# Mutating a nanobody against a PaaI family thioesterase

The target is a PaaI family thioesterase from Lysinibacillus endophyticus.

Target sequence: MTSEYISPFWEHISLKVTLSADGKSEVTIPVQKEVLNFGGNVQGGVIATLIDVATGSAVASILSEGQKIVTTDLTIHYVLPGQGKMLTGKGHIKHKGRTLAVANGEVFNDAGQLIALGSASFRIIE

Starting nanobody, numbered sequentially along the chain: DVQLQASGGGSVQAGGSLRLSCVASQNIVSKFTMGWYRQVPGSQRERVALIGSDNTEYAGSVEGRFTISRDNAKNSIYLQMNNLKPEDSAVYYCRAWLRGSYWGQGTQVTVSS

Predicted starting complex, target first:
Amino acid sequence: MTSEYISPFWEHISLKVTLSADGKSEVTIPVQKEVLNFGGNVQGGVIATLIDVATGSAVASILSEGQKIVTTDLTIHYVLPGQGKMLTGKGHIKHKGRTLAVANGEVFNDAGQLIALGSASFRIIE
Amino acid sequence: DVQLQASGGGSVQAGGSLRLSCVASQNIVSKFTMGWYRQVPGSQRERVALIGSDNTEYAGSVEGRFTISRDNAKNSIYLQMNNLKPEDSAVYYCRAWLRGSYWGQGTQVTVSS
Repeated sequence: MTSEYISPFWEHISLKVTLSADGKSEVTIPVQKEVLNFGGNVQGGVIATLIDVATGSAVASILSEGQKIVTTDLTIHYVLPGQGKMLTGKGHIKHKGRTLAVANGEVFNDAGQLIALGSASFRIIE
Repeated sequence: DVQLQASGGGSVQAGGSLRLSCVASQNIVSKFTMGWYRQVPGSQRERVALIGSDNTEYAGSVEGRFTISRDNAKNSIYLQMNNLKPEDSAVYYCRAWLRGSYWGQGTQVTVSS
């Protein structure tokens, strides 16, 4: 029953949760070879991971003791190619009930351009 | 599940110092946002300090006196508390969150005049 929250995937893409508090979060990745597609842009799945982690971390910051979340829905709209030196995901909670949480997320590059936005729903488990 | 163990509380006179430690059961300190909270009887737990991967935040009442830090190799965070005041007396808890919310057991800090 060991619970591991350190993901080898997060290590592989150098993902960091820079801060998460009060229903808000910030998550970063450097734009490195490991995250690029053949066209030299960040893979859409990595951008989706940024939003999933940012929204989940935002929700986690306001969970009660003993509560956990799992992602049930993730919707992503890609606006610009993932380019730059760093991508930053920002999450903010929209709703927390007894069993359901919803949060929005956005991804920006280091020039401040919006790369993607989305939302995630989570089931709250006790 | 993540388990957190806080220690280092005790009694000191006003103006004194204490260092609290919180050890995590797994290698999470570099990835989770973690923090210290404190509680006096009859009140809600109040946030004292937070540490993310690159950032720290402090409650205004402790800024300049308290320092949160981490040691990734020891899976630990610390709270260095300097220039302690009687109003800092409380039970101190460490907390971590990422996909869940986890709390350590409290450690009592008592500051006497």

The structures and binding effects described here may be plausible, but all are computed and none is measured.

## S53→R

Predicted affinity for the S53→R mutant goes down sharply. In the parent sequence, this CDR2 serine lies against a target strand, touching K16 and hydrogen-bonding to the backbone of V17 and T18. The mutant has no reliable binding pose, perhaps because so close an approach leaves no room for arginine.

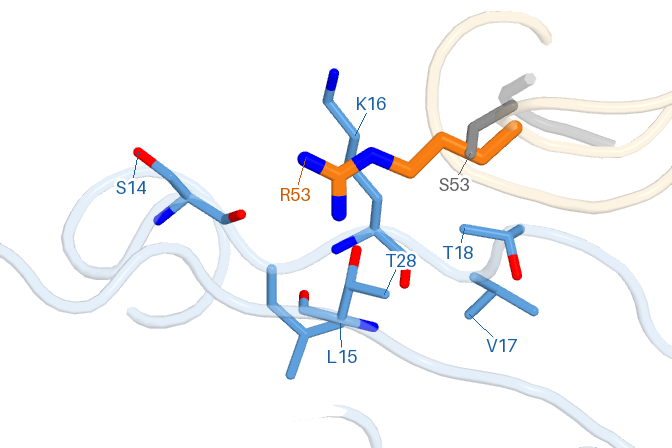
S53→R laid onto the parent's pose near target K16, V17 and T18, with the old side chain gray, the new one orange and target residues blue. Only one of the repeated predictions is pictured each time, with dashes for its possible hydrogen bonds; the text counts only contacts that most of the models share.

## L98→S/R99→W

The binder bearing L98→S/R99→W, both in CDR3, is predicted to underperform the parent sequence. L98 rests on target W10, which serine only grazes. R99 makes a salt bridge to target D52 and hydrogen bonds to T71 and the I69 backbone. Tryptophan keeps the backbone bond and packs against target D52, V53, G56, I69 and F122, but gives up the salt bridge and the T71 bond. Either mutation could account for the decline.

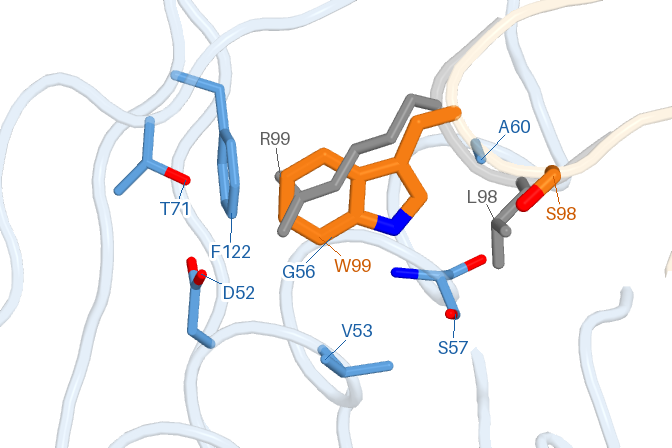
L98→S/R99→W with target D52, V53, G56, A60, T71 and F122.

## W97→S/R99→S

The computed effect of W97→S/R99→S on binding is strongly detrimental. W97, in CDR3, hydrogen-bonds to target S20 and reaches across to helix residues A60 and S61. Serines can replace neither that broad ring nor the charge of R99, which probably explains why no convincing complex emerges.

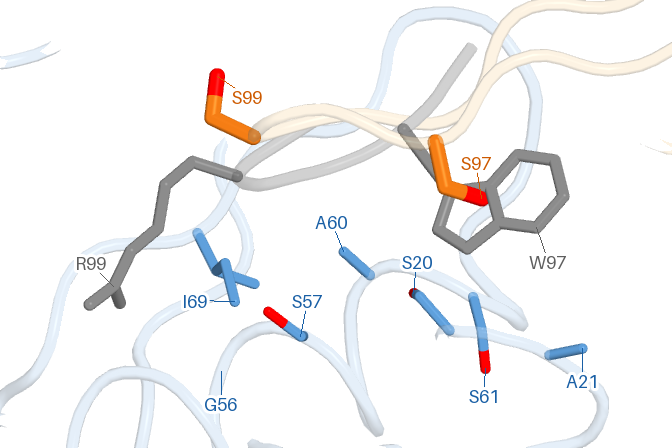
W97→S/R99→S with target S20, A60, S61 and I69.

## R99→Y

With R99→Y in place, predicted binding falls steeply. This isolates position 99, and the pose becomes uncertain. Tyrosine cannot form a salt bridge with target D52, though charge may not be the whole story, since the tryptophan mutant keeps a defined pose without it.

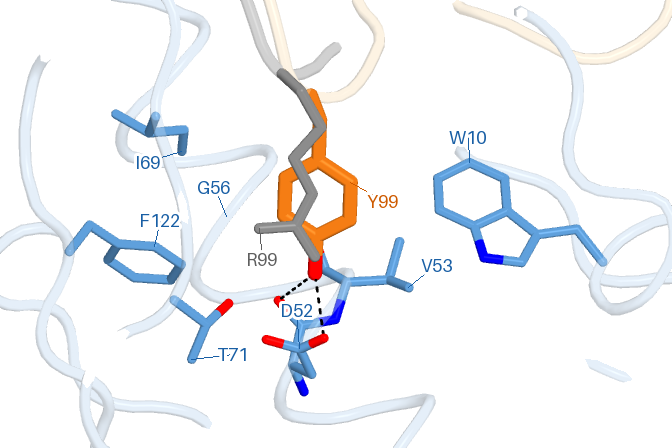
R99→Y with target W10, D52, I69, T71 and F122.

## T33→W/N55→H

Predicted affinity for T33→W/N55→H goes down. T33, in CDR1, contacts target S20 and hydrogen-bonds to its backbone. Tryptophan spreads along target V17 through S20 and bonds to the V17 backbone instead, while binder S53 loses its backbone pairing with V17 and its contact with K16. The ring may be crowding CDR2 off the strand. Position 55, in CDR2, only brushes the target with either side chain.

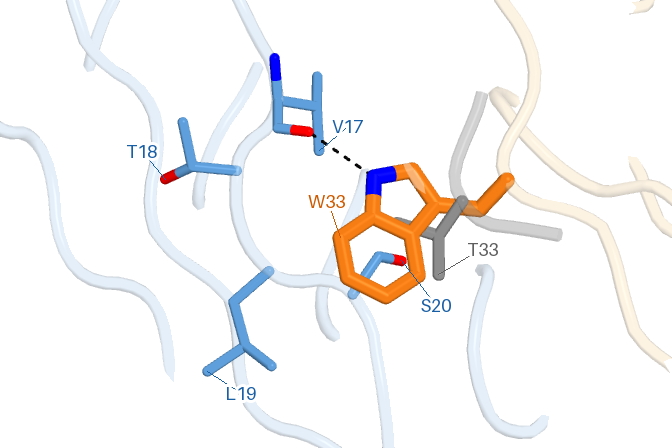
T33→W with target V17, T18, L19 and S20.

## L50→V/S53→I

The binder bearing L50→V/S53→I is modelled as far weaker than the parent sequence, with no dependable pose. L50, in CDR2, makes only glancing contact with target L19 and A21, whereas S53 sits tight against the strand. I suspect the branched isoleucine, given the arginine result, but the mutations are not separated.

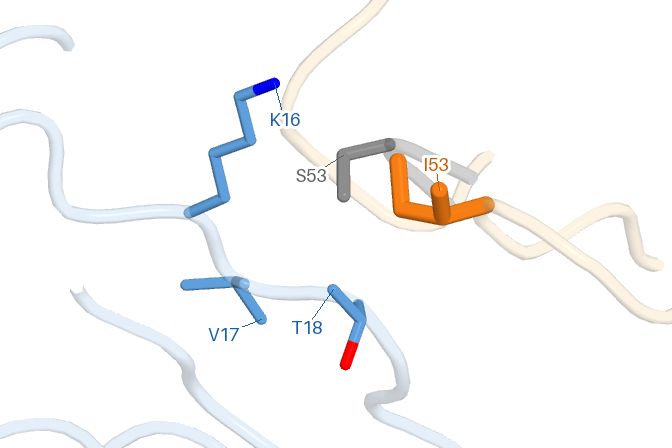
S53→I with target K16, V17 and T18.

## F32→Y/T33→F

The predicted effect of F32→Y/T33→F is severely detrimental, and the nanobody cannot be placed with confidence. F32, in CDR1, hardly reaches target Y5, while T33 sits on target S20. An aromatic ring at 33 may fit poorly, but the larger tryptophan retains a pose, so the new hydroxyl at 32 may matter too.

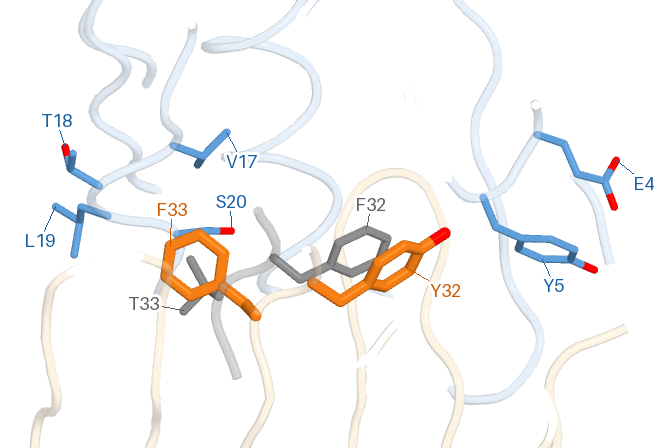
F32→Y/T33→F with target Y5 and V17 through S20.

## T33→M

With T33→M in place, computed binding falls. Methionine packs against target V17 as well as S20 but cannot make threonine's hydrogen bond. In CDR2, binder N55 gains a bond to the target T18 backbone while S53 loses its own. As with tryptophan, a longer side chain seems to disturb the neighboring loop.

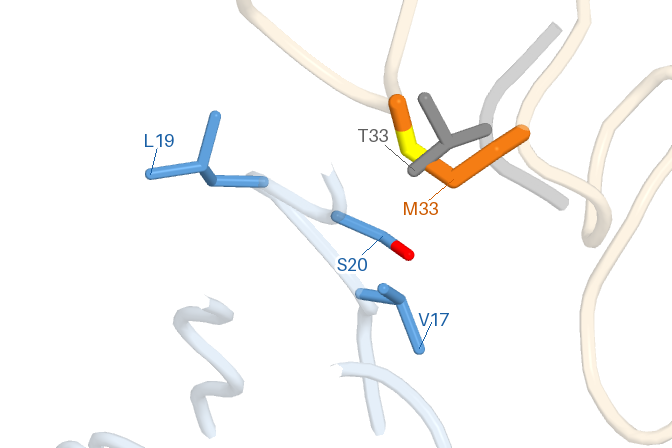
T33→M with target V17, L19 and S20.

## F32→N/G52→A

Predicted affinity for F32→N/G52→A drops a long way, and no trustworthy pose remains. Both parent residues are marginal, F32 near target Y5 and the CDR2 glycine near target V17 through L19, so the contacts do not explain the loss.

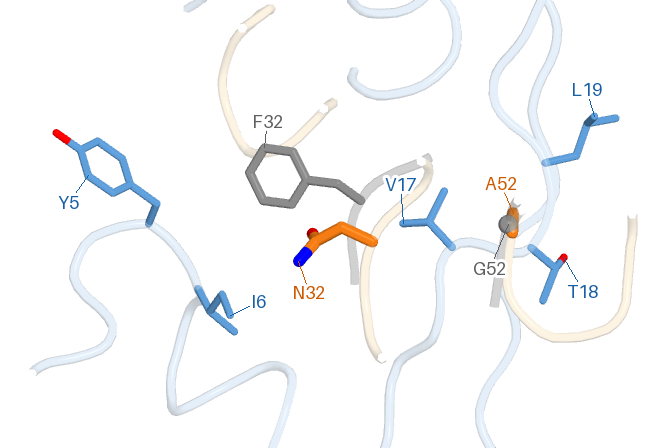
F32→N/G52→A with target Y5, I6, V17, T18 and L19.

## L98→P/Y102→P

The binder bearing L98→P/Y102→P is expected to underperform the parent sequence by a wide margin. In the parent, these CDR3 residues cover target W10 and target Y5 and K68, respectively. The mutant's placement is unreliable. Prolines remove both large side chains and restrict the backbone, plausibly distorting the loop.

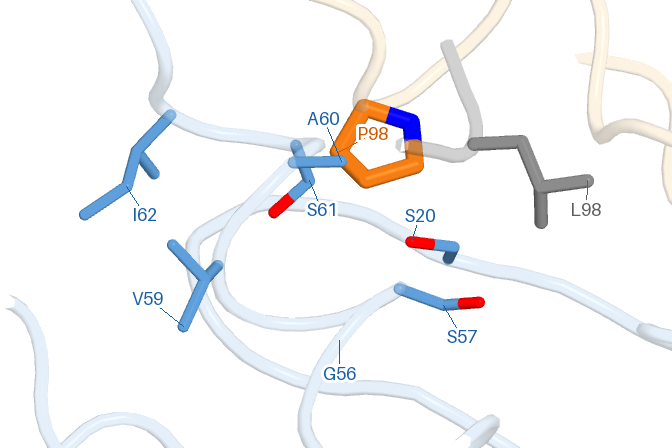
L98→P laid onto the parent's pose near target S20, G56, S57, A60 and S61.

## S101→N

The modelled effect of S101→N is heavily detrimental, leaving no well-defined complex. S101, in CDR3, tucks against target L63 and pairs its backbone with target G66 and Q67. Asparagine could in principle make the same backbone bonds, so its extra bulk is the likelier problem.

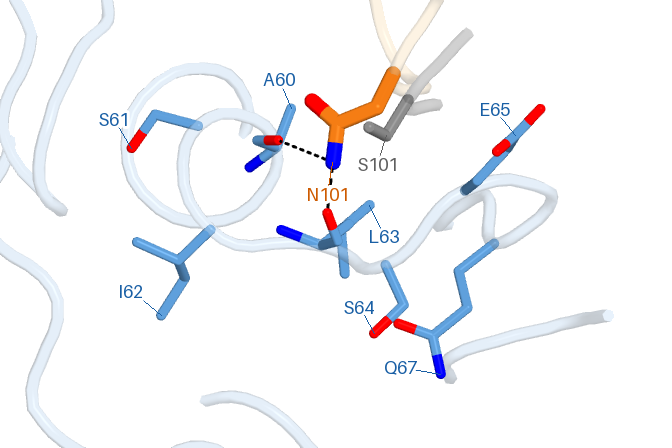
S101→N with target L63, S64, E65 and Q67.

## F32→W/S53→A

With F32→W/S53→A in place, predicted binding rises, and this mutant becomes the parent sequence. Where phenylalanine only grazes target Y5, tryptophan packs against it and hydrogen-bonds to its backbone, something the indole NH allows. Binder Q26 and I28 also settle onto Y5, and N27 replaces I28 on target I6.

A53 keeps the contact with target K16 and the backbone pairing with V17, but loses the T18 bond and the hydroxyl's bond to V17. Binder T33 also loses its bond to target S20. The new contacts point toward W32, although neither mutation is tested alone.

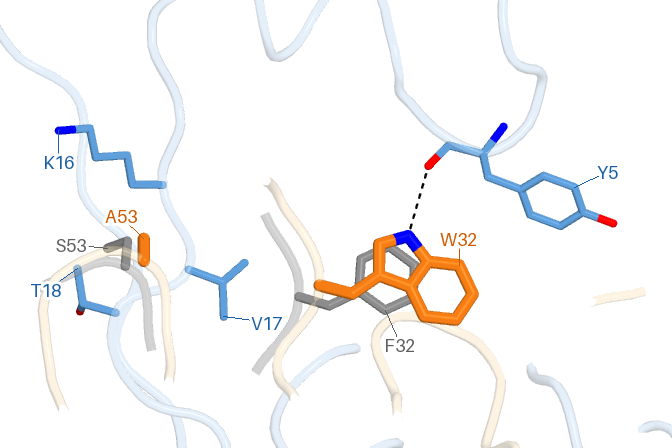
F32→W/S53→A with target Y5, K16, V17 and T18.

## L50→G

Predicted affinity for L50→G goes down relative to the new parent sequence. Leucine lightly touches target S20 and A21, and glycine makes no lasting contact. Binder N27 also leaves target I6, while S101 gains a bond to the target L63 backbone. The leucine may matter mainly by supporting the nanobody's own binding surface.

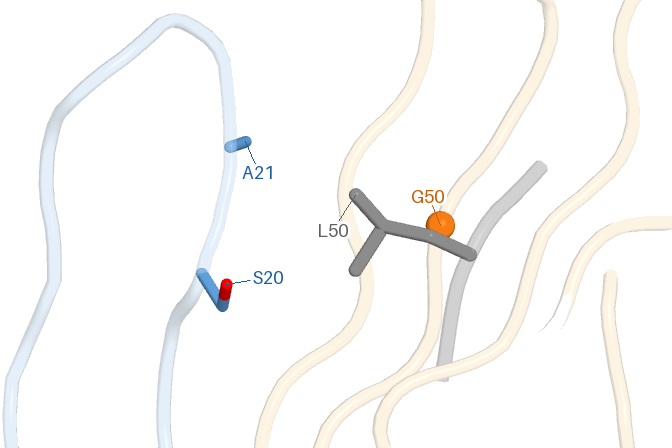
L50→G with target S20 and A21.

## G100→A/S101→P

The binder bearing G100→A/S101→P does far worse than the parent sequence in the prediction, with no credible pose. G100, in CDR3, skims target L63, Q67 and K68. Proline at 101 lacks a backbone NH and probably disrupts the pairing with target G66 and Q67, though losing glycine's flexibility could contribute.

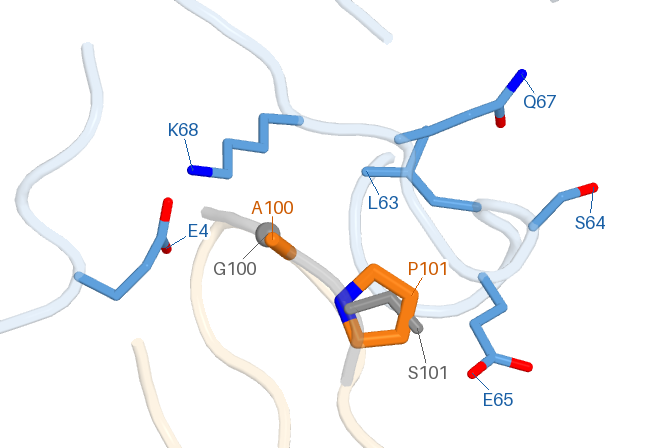
G100→A/S101→P with target L63, E65, Q67 and K68.

## Q26→I

The computed effect of Q26→I, in CDR1, is detrimental. Isoleucine packs against target Y5 just as glutamine does, but binder D1 and V2 lose their contacts with Y5, and N27 loses target I6. The branched side chain may unsettle the arrangement around the tyrosine.

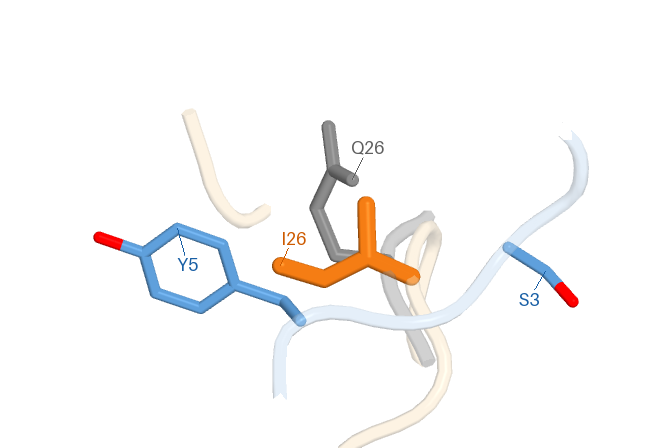
Q26→I with target S3 and Y5.

## W97→P/R99→Y

With W97→P/R99→Y in place, predicted binding falls drastically and the pose is unresolved. The mutations remove the ring spanning target S20, A60 and S61, along with the salt bridge to target D52. R99→Y alone is already very damaging in the starting sequence, so the proline's share is unknown.

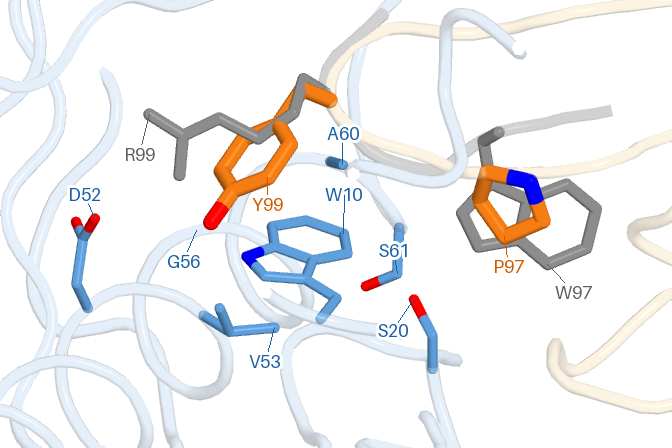
W97→P/R99→Y with target S20, D52, A60 and S61.

## G52→A

Predicted affinity for G52→A goes up, and the mutation joins the parent sequence. Glycine only skims target V17 and T18, whereas alanine packs against T18, apparently filling a small gap. The gain comes despite binder A53 losing its backbone bond to target V17, and binder D1 and D54 losing salt bridges to target K68 and K16. This casts suspicion on F32→N in the earlier F32→N/G52→A mutant, although that one also has serine at 53.

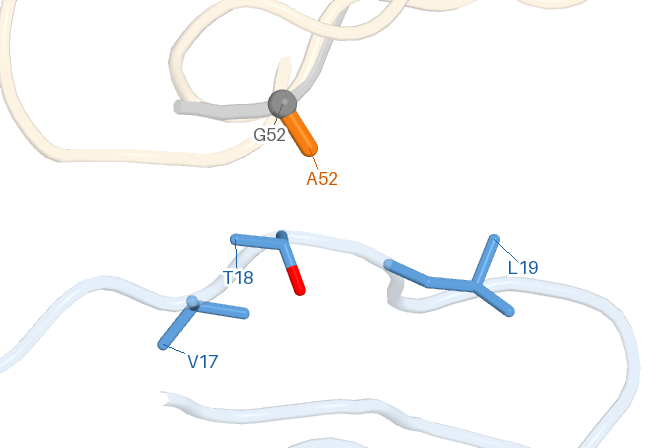
G52→A with target V17, T18 and L19.

## T33→V

The binder bearing T33→V is predicted to perform about like the parent sequence, which therefore keeps its threonine. Valine preserves the contact with target S20 and adds one with V17. The two side chains are nearly the same shape, and T33 no longer hydrogen-bonds to S20 in this parent, so its hydroxyl appears dispensable.

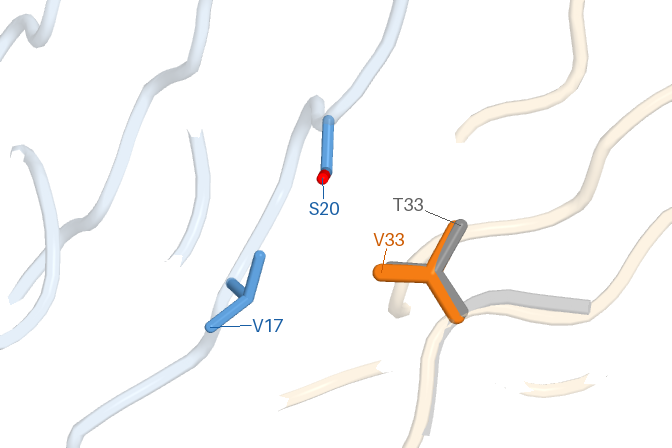
T33→V with target V17 and S20.

## What this target wants from a binder

The best design carries F32→W/G52→A/S53→A. It has a confidently modelled interface and is predicted to bind far better than the starting nanobody.

Final sequence: DVQLQASGGGSVQAGGSLRLSCVASQNIVSKWTMGWYRQVPGSQRERVALIAADNTEYAGSVEGRFTISRDNAKNSIYLQMNNLKPEDSAVYYCRAWLRGSYWGQGTQVTVSS

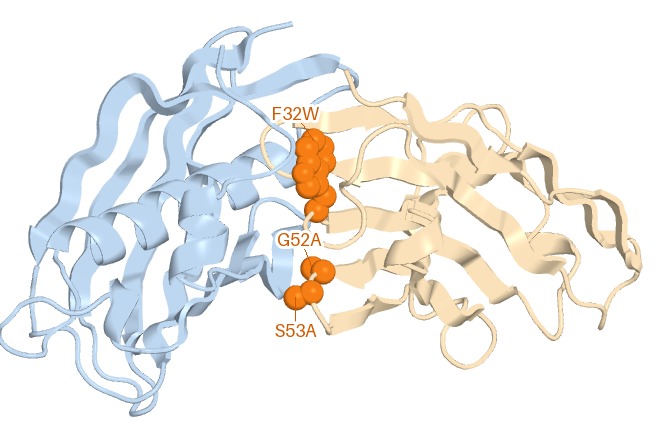
The final complex, with the target pale blue, the binder pale orange and the side chains that differ from the start as orange spheres.

The predictions favor leaving CDR3 intact. R99 supplies a long, positive side chain for target D52 and T71, and a small S101 lets the backbone pair with target G66 and Q67. W97 spans target S20 and the helix at A60 and S61, and L98 covers target W10, though these two are only mutated alongside other positions. Binder R95 bonds to the target backbone at A60, S61 and L63, while K31 and R47 form salt bridges with target E11 and D22, but none of the three is tested.

Around target Y5, the models favor tryptophan at binder position 32 and glutamine over isoleucine at 26. Along the target strand from V17 to S20 they favor compact side chains: alanine at 52, alanine or serine at 53, and threonine or valine at 33, with leucine retained at 50.

They argue against bulk at 33, 53 or 101, aromatic replacements for R99, and prolines in CDR3. Extra contact is not enough in itself, since a side chain that reaches more of the target can lower predicted affinity while its neighbors lose their hold.